The site on the CarD family transcriptional regulator from Neglectibacter timonensis posed a problem of mixed chemistry. Greasy and aromatic side chains lay among charged and amide groups, so a binder had to cover the former without leaving the latter stripped of water and unpaired. All that is said here about binding, and every structure, rests on computation rather than experiment.

The target sequence: MFQLGEHVMHPQQGVCKITDRITMDAREYYVLSPLSDHKLKLYIPILSSKKIGVRVLASEAELRSLYQEAEQADTPWIADRNARFRLYDESVQNGDLLEILKLSKMLHARRKEKLLTGRDKSFLDCVSRCTLSEFNFVCSGIS

The starting minibinder, 65 residues long: QKKKIRVRVELKKPDKDGVYVFIIRRFFDYDGDGDFRVFPDDIFESKDLKELIKLAKSYLKFYSQ

Backbone model:
């Protein structure tokens, strides 16, 4: 699946480099090194990497297309807290960049009105950092 | 609507080289029936305990409710 030295997207750590493949207790892991903190090692079970939301980086063309699609999408506020939080969890688990961008758009609009909960703010801060990390790595060449 | 998530952080004693291991365990009850399903663990390793504690706090805040 992923190769040593390949860069991938982790939904909470942003762009990571795959530095190793190891076996612990009969289970295989990718070892990831986040670009944001090279001293940190993250161990991701290979068979669970998709469930965790680890994915290939989008291409520049894909990123621009997804940002444009999210910009055009209608993102009305979702008042039901539990429904909103479930979408946060599912978007991260699925590595669904389009859904993440749409949720981010919804939250930015609501943030102007100073009505976000702590969970909303934490999600927005996390995904904003991660999506910026991907955009900078793929489109701007800044790590 | 009754979906809940629980997050547990476990810190292991440092090894002989001073390397700490944090394990982030997540449990989801998406069906609302009280049977929590286990999400695959995130396992973090670093010699910088201060950064691991900051990371653990970030995870707890991210899943807070």
């Amino acid at each position: 699946m992923f190769q040593l030295g390949e860069h991938v997207m982790h939904p909470q750590q942003g762009v990571c480099k795959i530095t190793d493949r190891i076996t612990m207790d009969a289970r295989e892991y990718y070892v990831l090194s986040p670009l944001s903190d090279h001293k940190l090692k993250l161990y991701i079970p290979i068979l669970s990497s998709k469930k965790i939301g680890v994915r290939v980086l989008a291409s520049e063309a894909e990123l621009r297309s997804l940002y444009q699609e999210a910009e055009q999408a209608d993102t009305p506020w979702i008042a039901d807290r539990n429904a909103r939080f479930r979408l946060y969890d599912e978007s991260v688990q699925n590595g669904d960049l389009l859904e993440i961008l749409k949720l981010s758009k919804m939250l930015h609009a609501r943030r102007k009105e100073k009505l976000l909960t702590g969970r909303d703010k934490s999600f927005l801060d996390c995904v904003s950092r991660c999506t910026l990390s991907e955009f900078n790595f793929v489109c701007s060449g800044i790590s | 609507q009754k979906k809940k998530i629980r997050v547990r952080v476990e810190l292991k004693k440092p090894d002989k080289d001073g390397v700490y291991v944090f394990i982030i365990r997540r449990f989801f009850d998406y069906d609302g029936d009280g049977d929590f399903r286990v999400f695959p663990d995130d396992i973090f390793e670093s010699k910088d305990l201060k950064e691991l504690i900051k990371l653990a706090k970030s995870y707890l805040k991210f899943y807070s409710q």

Round 1 combined Phe39His and Ile43Met, in the binder's third strand, with Tyr63His in its helix. The starting design had no reliable placement on the target, so the old residues had no contacts to speak of. The variant scored below the start and was no easier to place, leaving no structural explanation.

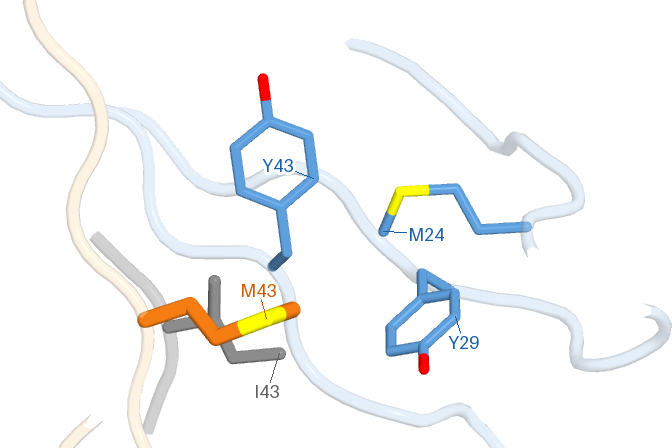
Ile43Met near target Met24, Tyr29 and Tyr43, with the old side chain gray, the new one orange and target residues blue. Here and below, any dashes link polar atoms that lie close in one sampled model; the text counts only contacts that most of the models share.

Round 2 tried Leu55Met, at a helix position with no known partner. Computed binding went down. With the docking still uncertain, I could not say why the flexible methionine fared worse than the branched leucine.

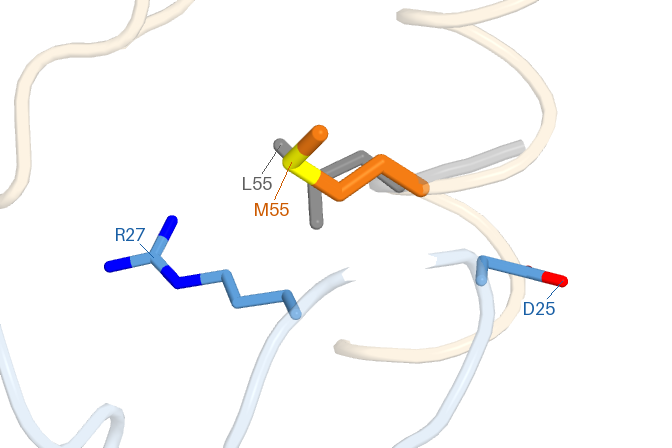
Leu55Met near target Asp25 and Arg27, with the old binder laid onto the new pose.

In round 3, Phe62His made a helix ring smaller and more polar, again with no trustworthy contacts beforehand. The swap was predicted to diminish binding. Lost hydrophobic surface was a possible cause, though no settled pose supported it.

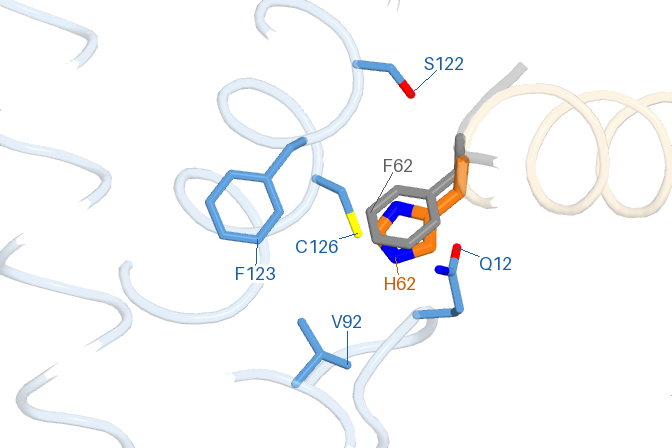
Phe62His among target Gln12, Val92, Phe123 and Cys126.

Round 4 applied Ile43Arg, Tyr59Thr and Tyr63Trp to strand and helix residues whose partners were likewise unknown. This design also scored below the start, which remained the running best. It had no dependable pose, and no single swap could be blamed.

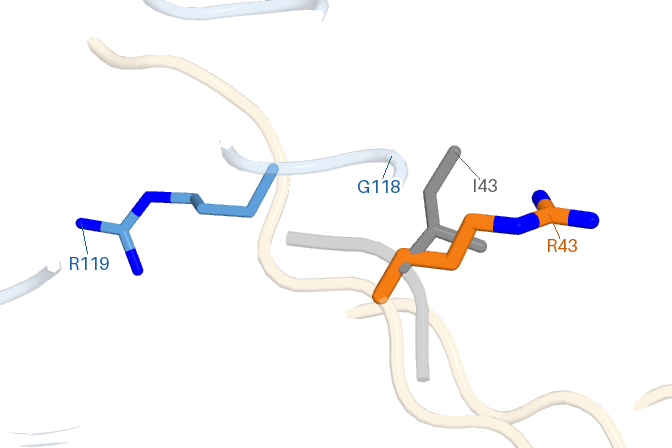
Ile43Arg near target Gly118 and Arg119, with the old binder laid onto the new pose.

Round 5 brought Phe39Trp to the third strand, where the phenylalanine had no assignable contact. The modelled interface improved, making this the running best. The binder now had a defined position, with Trp39 against target Lys51 and Gln93. The broad indole probably covered the methylene stretches of those side chains better than a phenyl ring could.

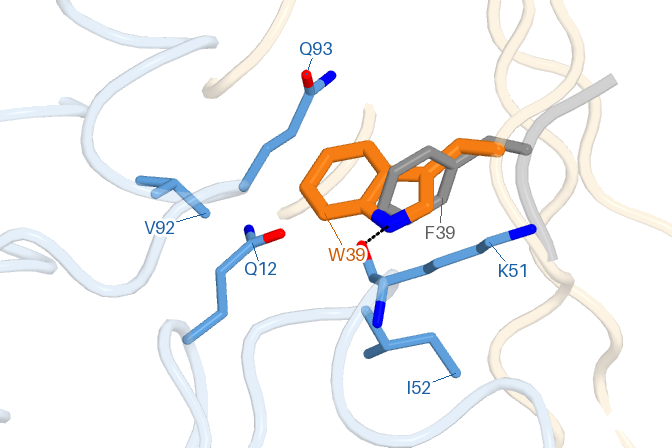
Phe39Trp with target Lys51, Ile52, Val92 and Gln93.

Round 6 tested Arg26Tyr in the second strand, where the arginine only grazed target Gln12. Computed binding hardly moved, and the swap was not kept. The tyrosine rested on target Ile52, while binder Ile5 gained target Gln93 and binder Pro40 gained target Arg27 and Pro45. However, binder Phe28 and Tyr30 lost their hold around target Arg86 and Asp89, which seemed to cancel the gains.

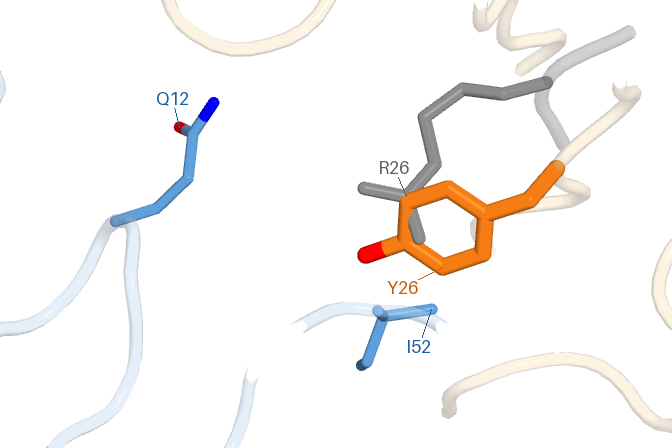
Arg26Tyr beside target Gln12 and Ile52.

In round 7, Phe44Ile removed a third-strand ring that lay against target Gln13, Leu40 and Leu42. The modelled interface deteriorated sharply, and no reliable pose survived. In this version of the binder, the docking apparently depended on the ring's reach across the two leucines.

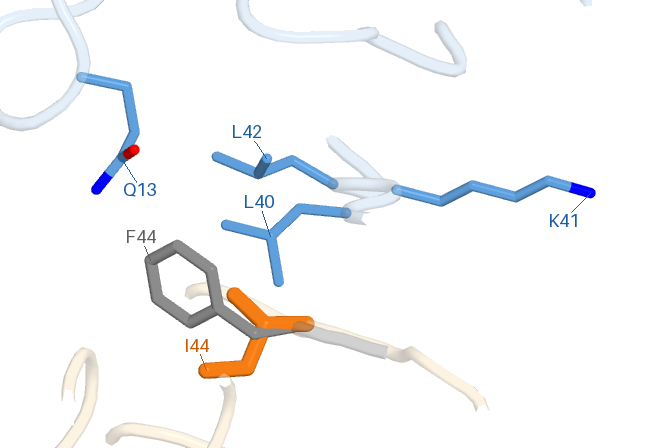
Phe44Ile with target Gln13, Leu40 and Leu42.

Round 8 paired Trp39Phe with Asp41Ser. The tryptophan had covered target Lys51 and Gln93, and the aspartate had brushed target Tyr43, Pro45 and Ile52. The variant was expected to be a weaker binder, and its placement became uncertain. Undoing round 5 was the likely cause, although the serine was never tested alone.

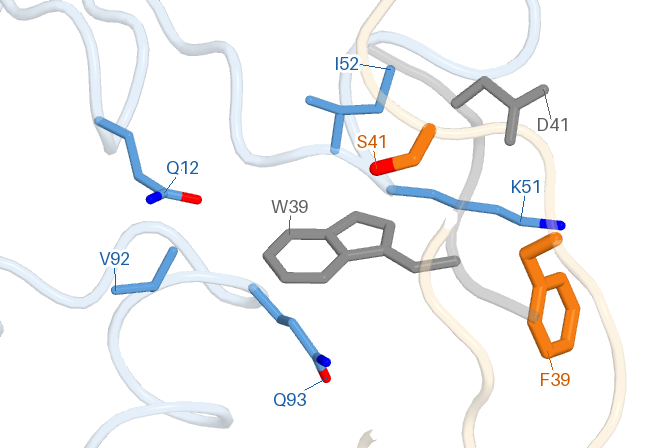
Trp39Phe and Asp41Ser, laid onto the earlier pose, near target Lys51, Ile52 and Gln93.

Round 9 combined Phe44Leu, at the ring on target Gln13, Leu40 and Leu42, with Ser46Ala, at a serine lightly touching target Lys39 and Leu40. Computed binding went down steeply, and the pose was lost. The resemblance to round 7 pointed to the missing ring, but loss of the hydroxyl could also have mattered.

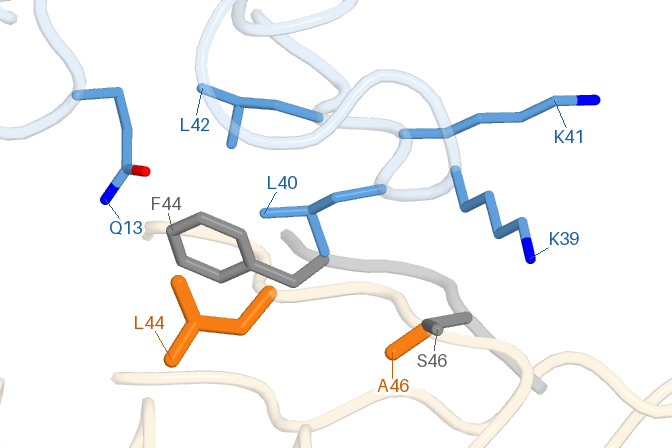
Phe44Leu and Ser46Ala, laid onto the earlier pose, near target Lys39, Leu40 and Leu42.

Round 10 made Lys4Gln in the binder's N-terminal loop, where the lysine just reached target Asn82. The swap was predicted to boost binding and joined Trp39 in the running best. Glutamine settled more fully against that asparagine. Removing a positive charge near target Arg81 and Arg86 may have eased the approach.

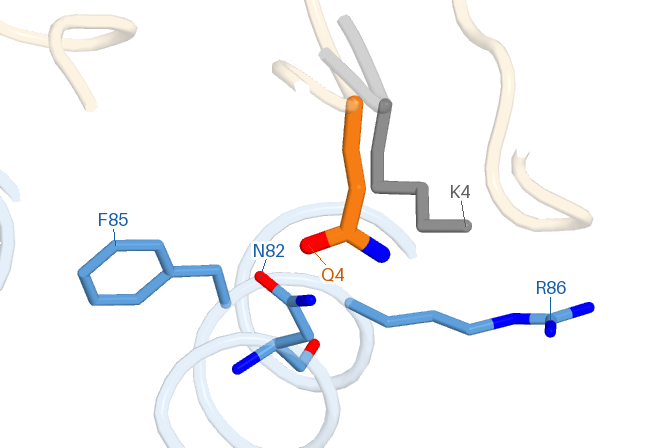
Lys4Gln with target Asn82, Phe85 and Arg86.

In round 11, Asp42Ser replaced a third-strand carboxylate that skimmed target His10, Ile44 and Ile52. The design scored above the running best and took its place. The serine had no persistent contact, but binder Tyr59 gained a hydrogen bond to target Gln13, and binder Lys61 and the Phe62 backbone engaged target Ser122. Taking a charge away from two isoleucines plausibly let the binder seat better.

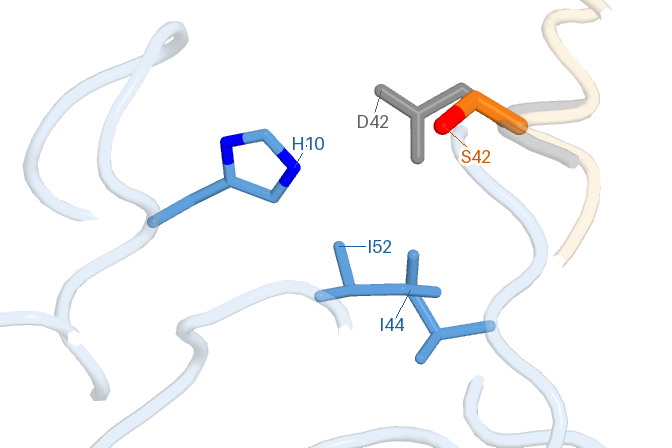
Asp42Ser with target His10, Ile44 and Ile52.

Round 12 tried Ser46Phe farther along that strand, where the serine sat at the fringe of target Lys39 and Leu40. The variant scored far below the running best and could not be placed with confidence. There may simply have been no room for a ring.

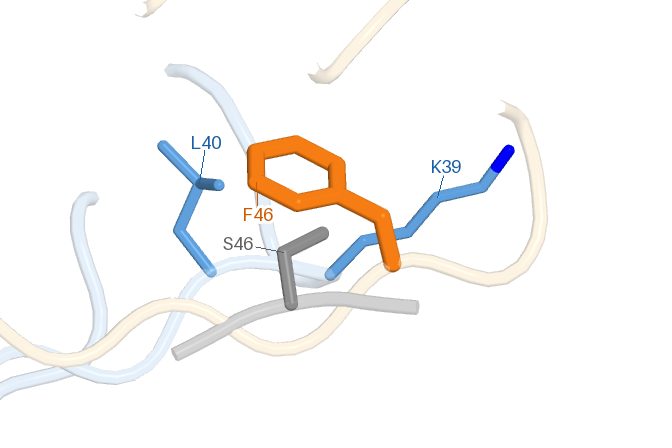
Ser46Phe beside target Lys39 and Leu40.

Round 13 combined Lys3Tyr, Arg26Tyr and Phe44Ile. The loop lysine had no regular partner, the arginine grazed target Gln12, and the phenylalanine covered target Gln13, Leu40 and Leu42. The modelled interface improved, and all three were carried forward. Binder Tyr3 lay on target Gln93 and Tyr26 on target Ile52, while the new isoleucine kept only target Leu42. Binder Phe28 left target Asp89 and joined binder Tyr30 on target Lys51; binder Ile5 gained target Gln93, and binder Gln4 let go of target Asn82.

Phe44Ile alone had been very costly and Arg26Tyr alone neutral, so context mattered. Perhaps the added packing, or the swaps kept in rounds 10 and 11, made the ring dispensable.

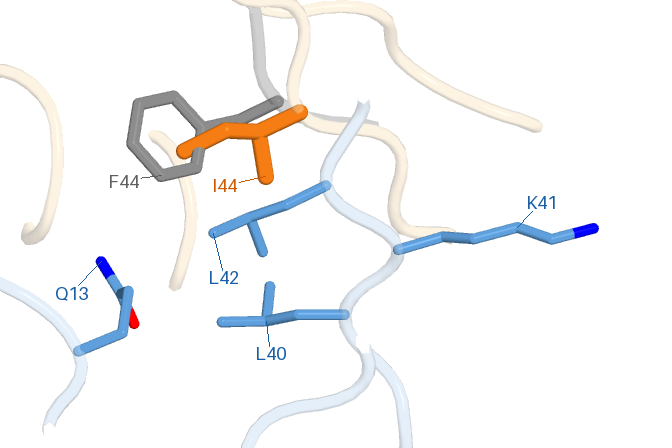
Phe44Ile alongside target Gln13, Leu40, Lys41 and Leu42.

Round 14 placed Gln1Asp at the binder's tip, which had made glancing contact with target Glu90. Predicted binding was essentially unchanged, so glutamine stayed. The aspartate found no lasting partner, as might be expected near another acid, and binder Trp39 lost a contact with target Ser48 at little apparent cost.

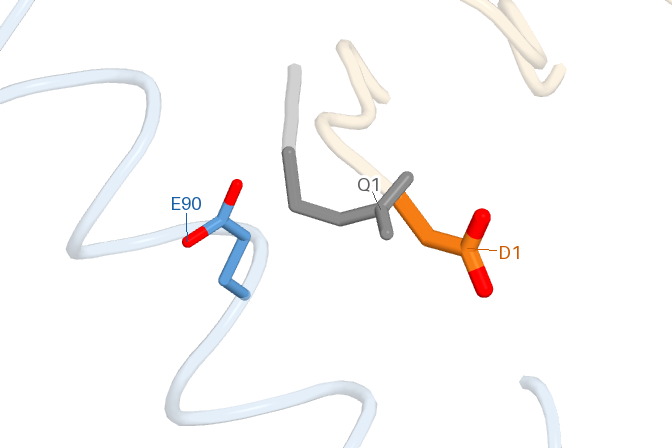
Gln1Asp near target Glu90.

Round 15 joined Pro40Ser, in the third strand, to Ser64Asp, in the C-terminal loop. The proline had leaned on target Arg27 and Pro45, and the serine had hydrogen-bonded to target Arg119. Computed binding went up, and both swaps entered the running best. Binder Ser40 formed a hydrogen bond with target Ser48, which binder Trp39 ceased to touch, and binder Phe28 gained target Ile52. Asp64 only brushed target Phe85 and Arg119. The new bond or attraction to the arginine could have helped, but their effects were not separated.

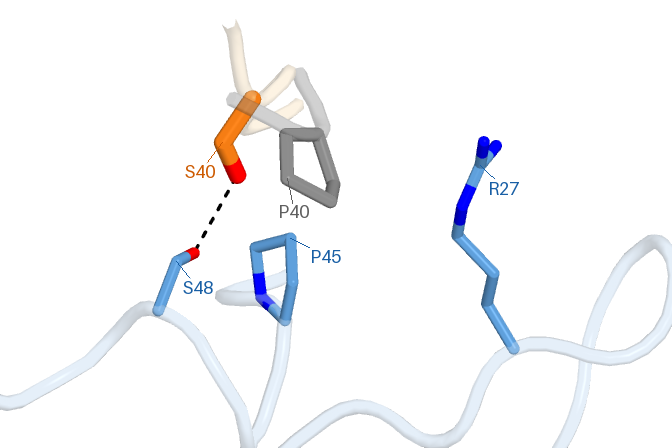
Pro40Ser with target Arg27, Pro45 and Ser48.

In round 16, Ser42Asn enlarged a binder residue by then in light contact with target Tyr43, Ile44, Pro45 and Ile52. It was predicted to diminish binding greatly, and the docking became unreliable. Since serine had also beaten aspartate, size as well as charge probably counted here, although aspartate had allowed a pose in the earlier design.

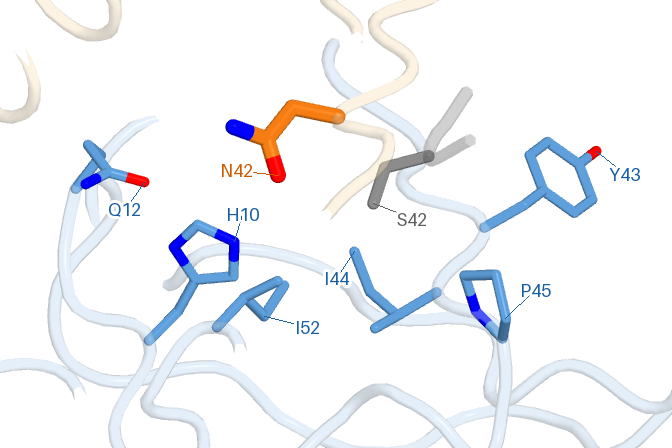
Ser42Asn, laid onto the earlier pose, near target Tyr43, Ile44, Pro45 and Ile52.

Round 17 tested Tyr3Phe, where the tyrosine hydrogen-bonded to the backbone of target Lys51 and rested on target Gln93. The variant scored about level with the running best, which kept its tyrosine. Phenylalanine spread over target Asp89, Glu90 and Gln93. Binder Ile5 traded target Gln93 for a backbone hydrogen bond to target Asp89, and binder Phe62 reached target Val127. These contacts presumably made up for the missing hydroxyl.

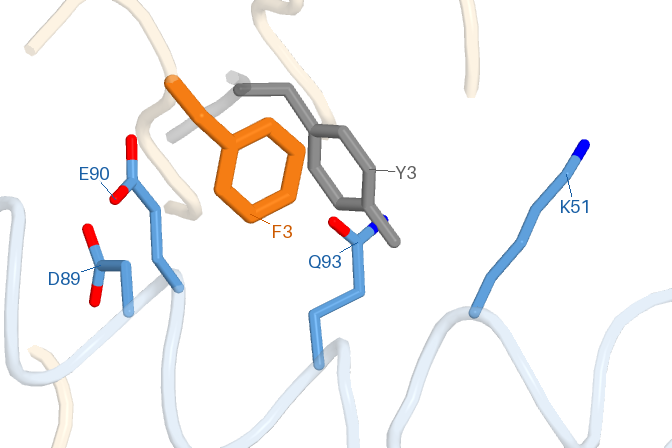
Tyr3Phe with target Lys51, Asp89, Glu90 and Gln93.

Round 18 paired Ile5Val, at a first-strand residue lying on target Gln93, with Lys61Asp, at a helix residue skirting target Arg119 and Ser122. The result was expected to be a stronger binder and became the running best. Valine retained the packing, and its backbone hydrogen-bonded to target Asp89. The backbone of binder Gln1 bonded to target Arg86 and binder Lys2 met target Asn82 and Phe85, though binder Phe28 lost target Ile52. Asp61 stayed peripheral. The smaller valine may have let the N-terminus settle, or the reversed charge may have suited the nearby arginine.

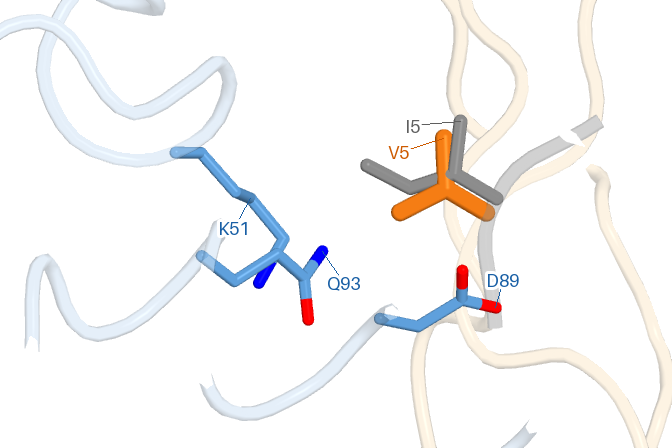
Ile5Val with target Lys51, Asp89 and Gln93.

Round 19 combined Glu45Asp and Tyr59Phe. The third-strand glutamate had paired backbones with target Lys41 while both packing against and hydrogen-bonding to target Tyr43. The helix tyrosine had lain on target His10 and Gln12 and bonded to target Gln13. The modelled interface deteriorated severely, leaving no credible pose. Shortening the acid and deleting the hydroxyl could each have broken a hydrogen bond, and the round could not tell which mattered more.

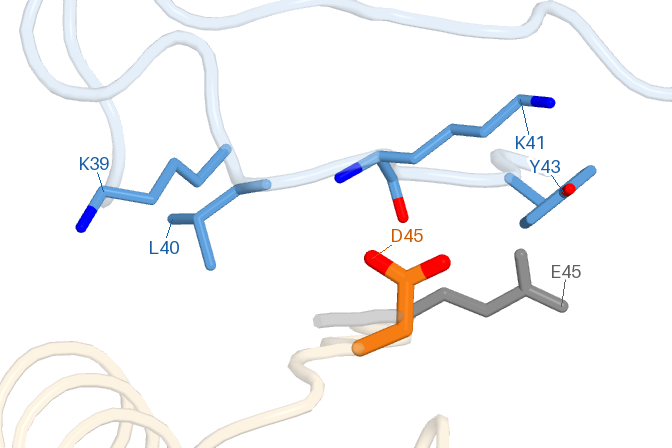
Glu45Asp, laid onto the earlier pose, near target Lys41 and Tyr43.

The best design overall came from round 18 and scored far above the start, with a confidently predicted interface. It carried Lys3Tyr, Lys4Gln, Ile5Val, Arg26Tyr, Phe39Trp, Pro40Ser, Asp42Ser, Phe44Ile, Lys61Asp and Ser64Asp.

Its sequence: QKYQVRVRVELKKPDKDGVYVFIIRYFFDYDGDGDFRVWSDSIIESKDLKELIKLAKSYLDFYDQ

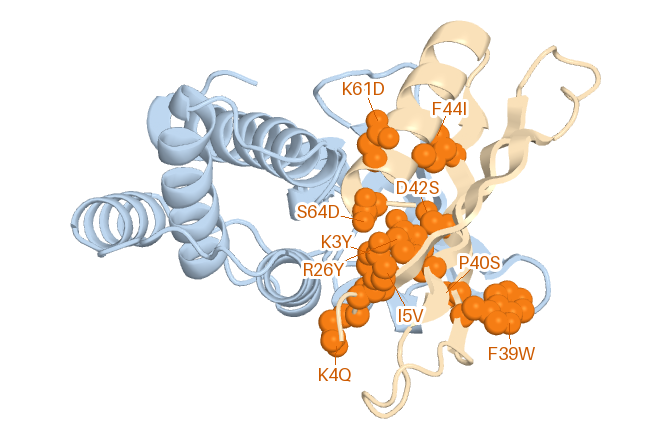
The whole final complex, with the target pale blue, the binder pale orange and side chains that differ from the start as orange spheres.

The predictions favored a binder whose third strand paired with the target's, through backbone bonds from binder Ile43 and Glu45 to target Tyr43 and Lys41. Along that strand they favored small hydroxyl side chains at 40 and 42, bonding to target Ser48 and the Tyr43 backbone, and a hydrophobe at 44 on target Leu42. In the binder's helix, Tyr59 offered a ring and a hydrogen bond around target Gln12 and Gln13, while Phe62 covered target Val92, Phe123 and Cys126. Binder aromatics at 26 and 28 met target Ile52 and Lys51, and a neutral Gln4 and compact Val5 lay along the target helix bearing Asp89. Acids at 61 and 64 were accepted near target Arg119, though neither was tested alone. Tryptophan at 39 first established the pose, even though it was not among the final contacts.

The predictions argued against a bulky ring at binder position 46, aspartate or asparagine at 42, and trimming Glu45 and Tyr59 together. They also disfavored giving up the ring at 44 until other parts of the binder had gained support.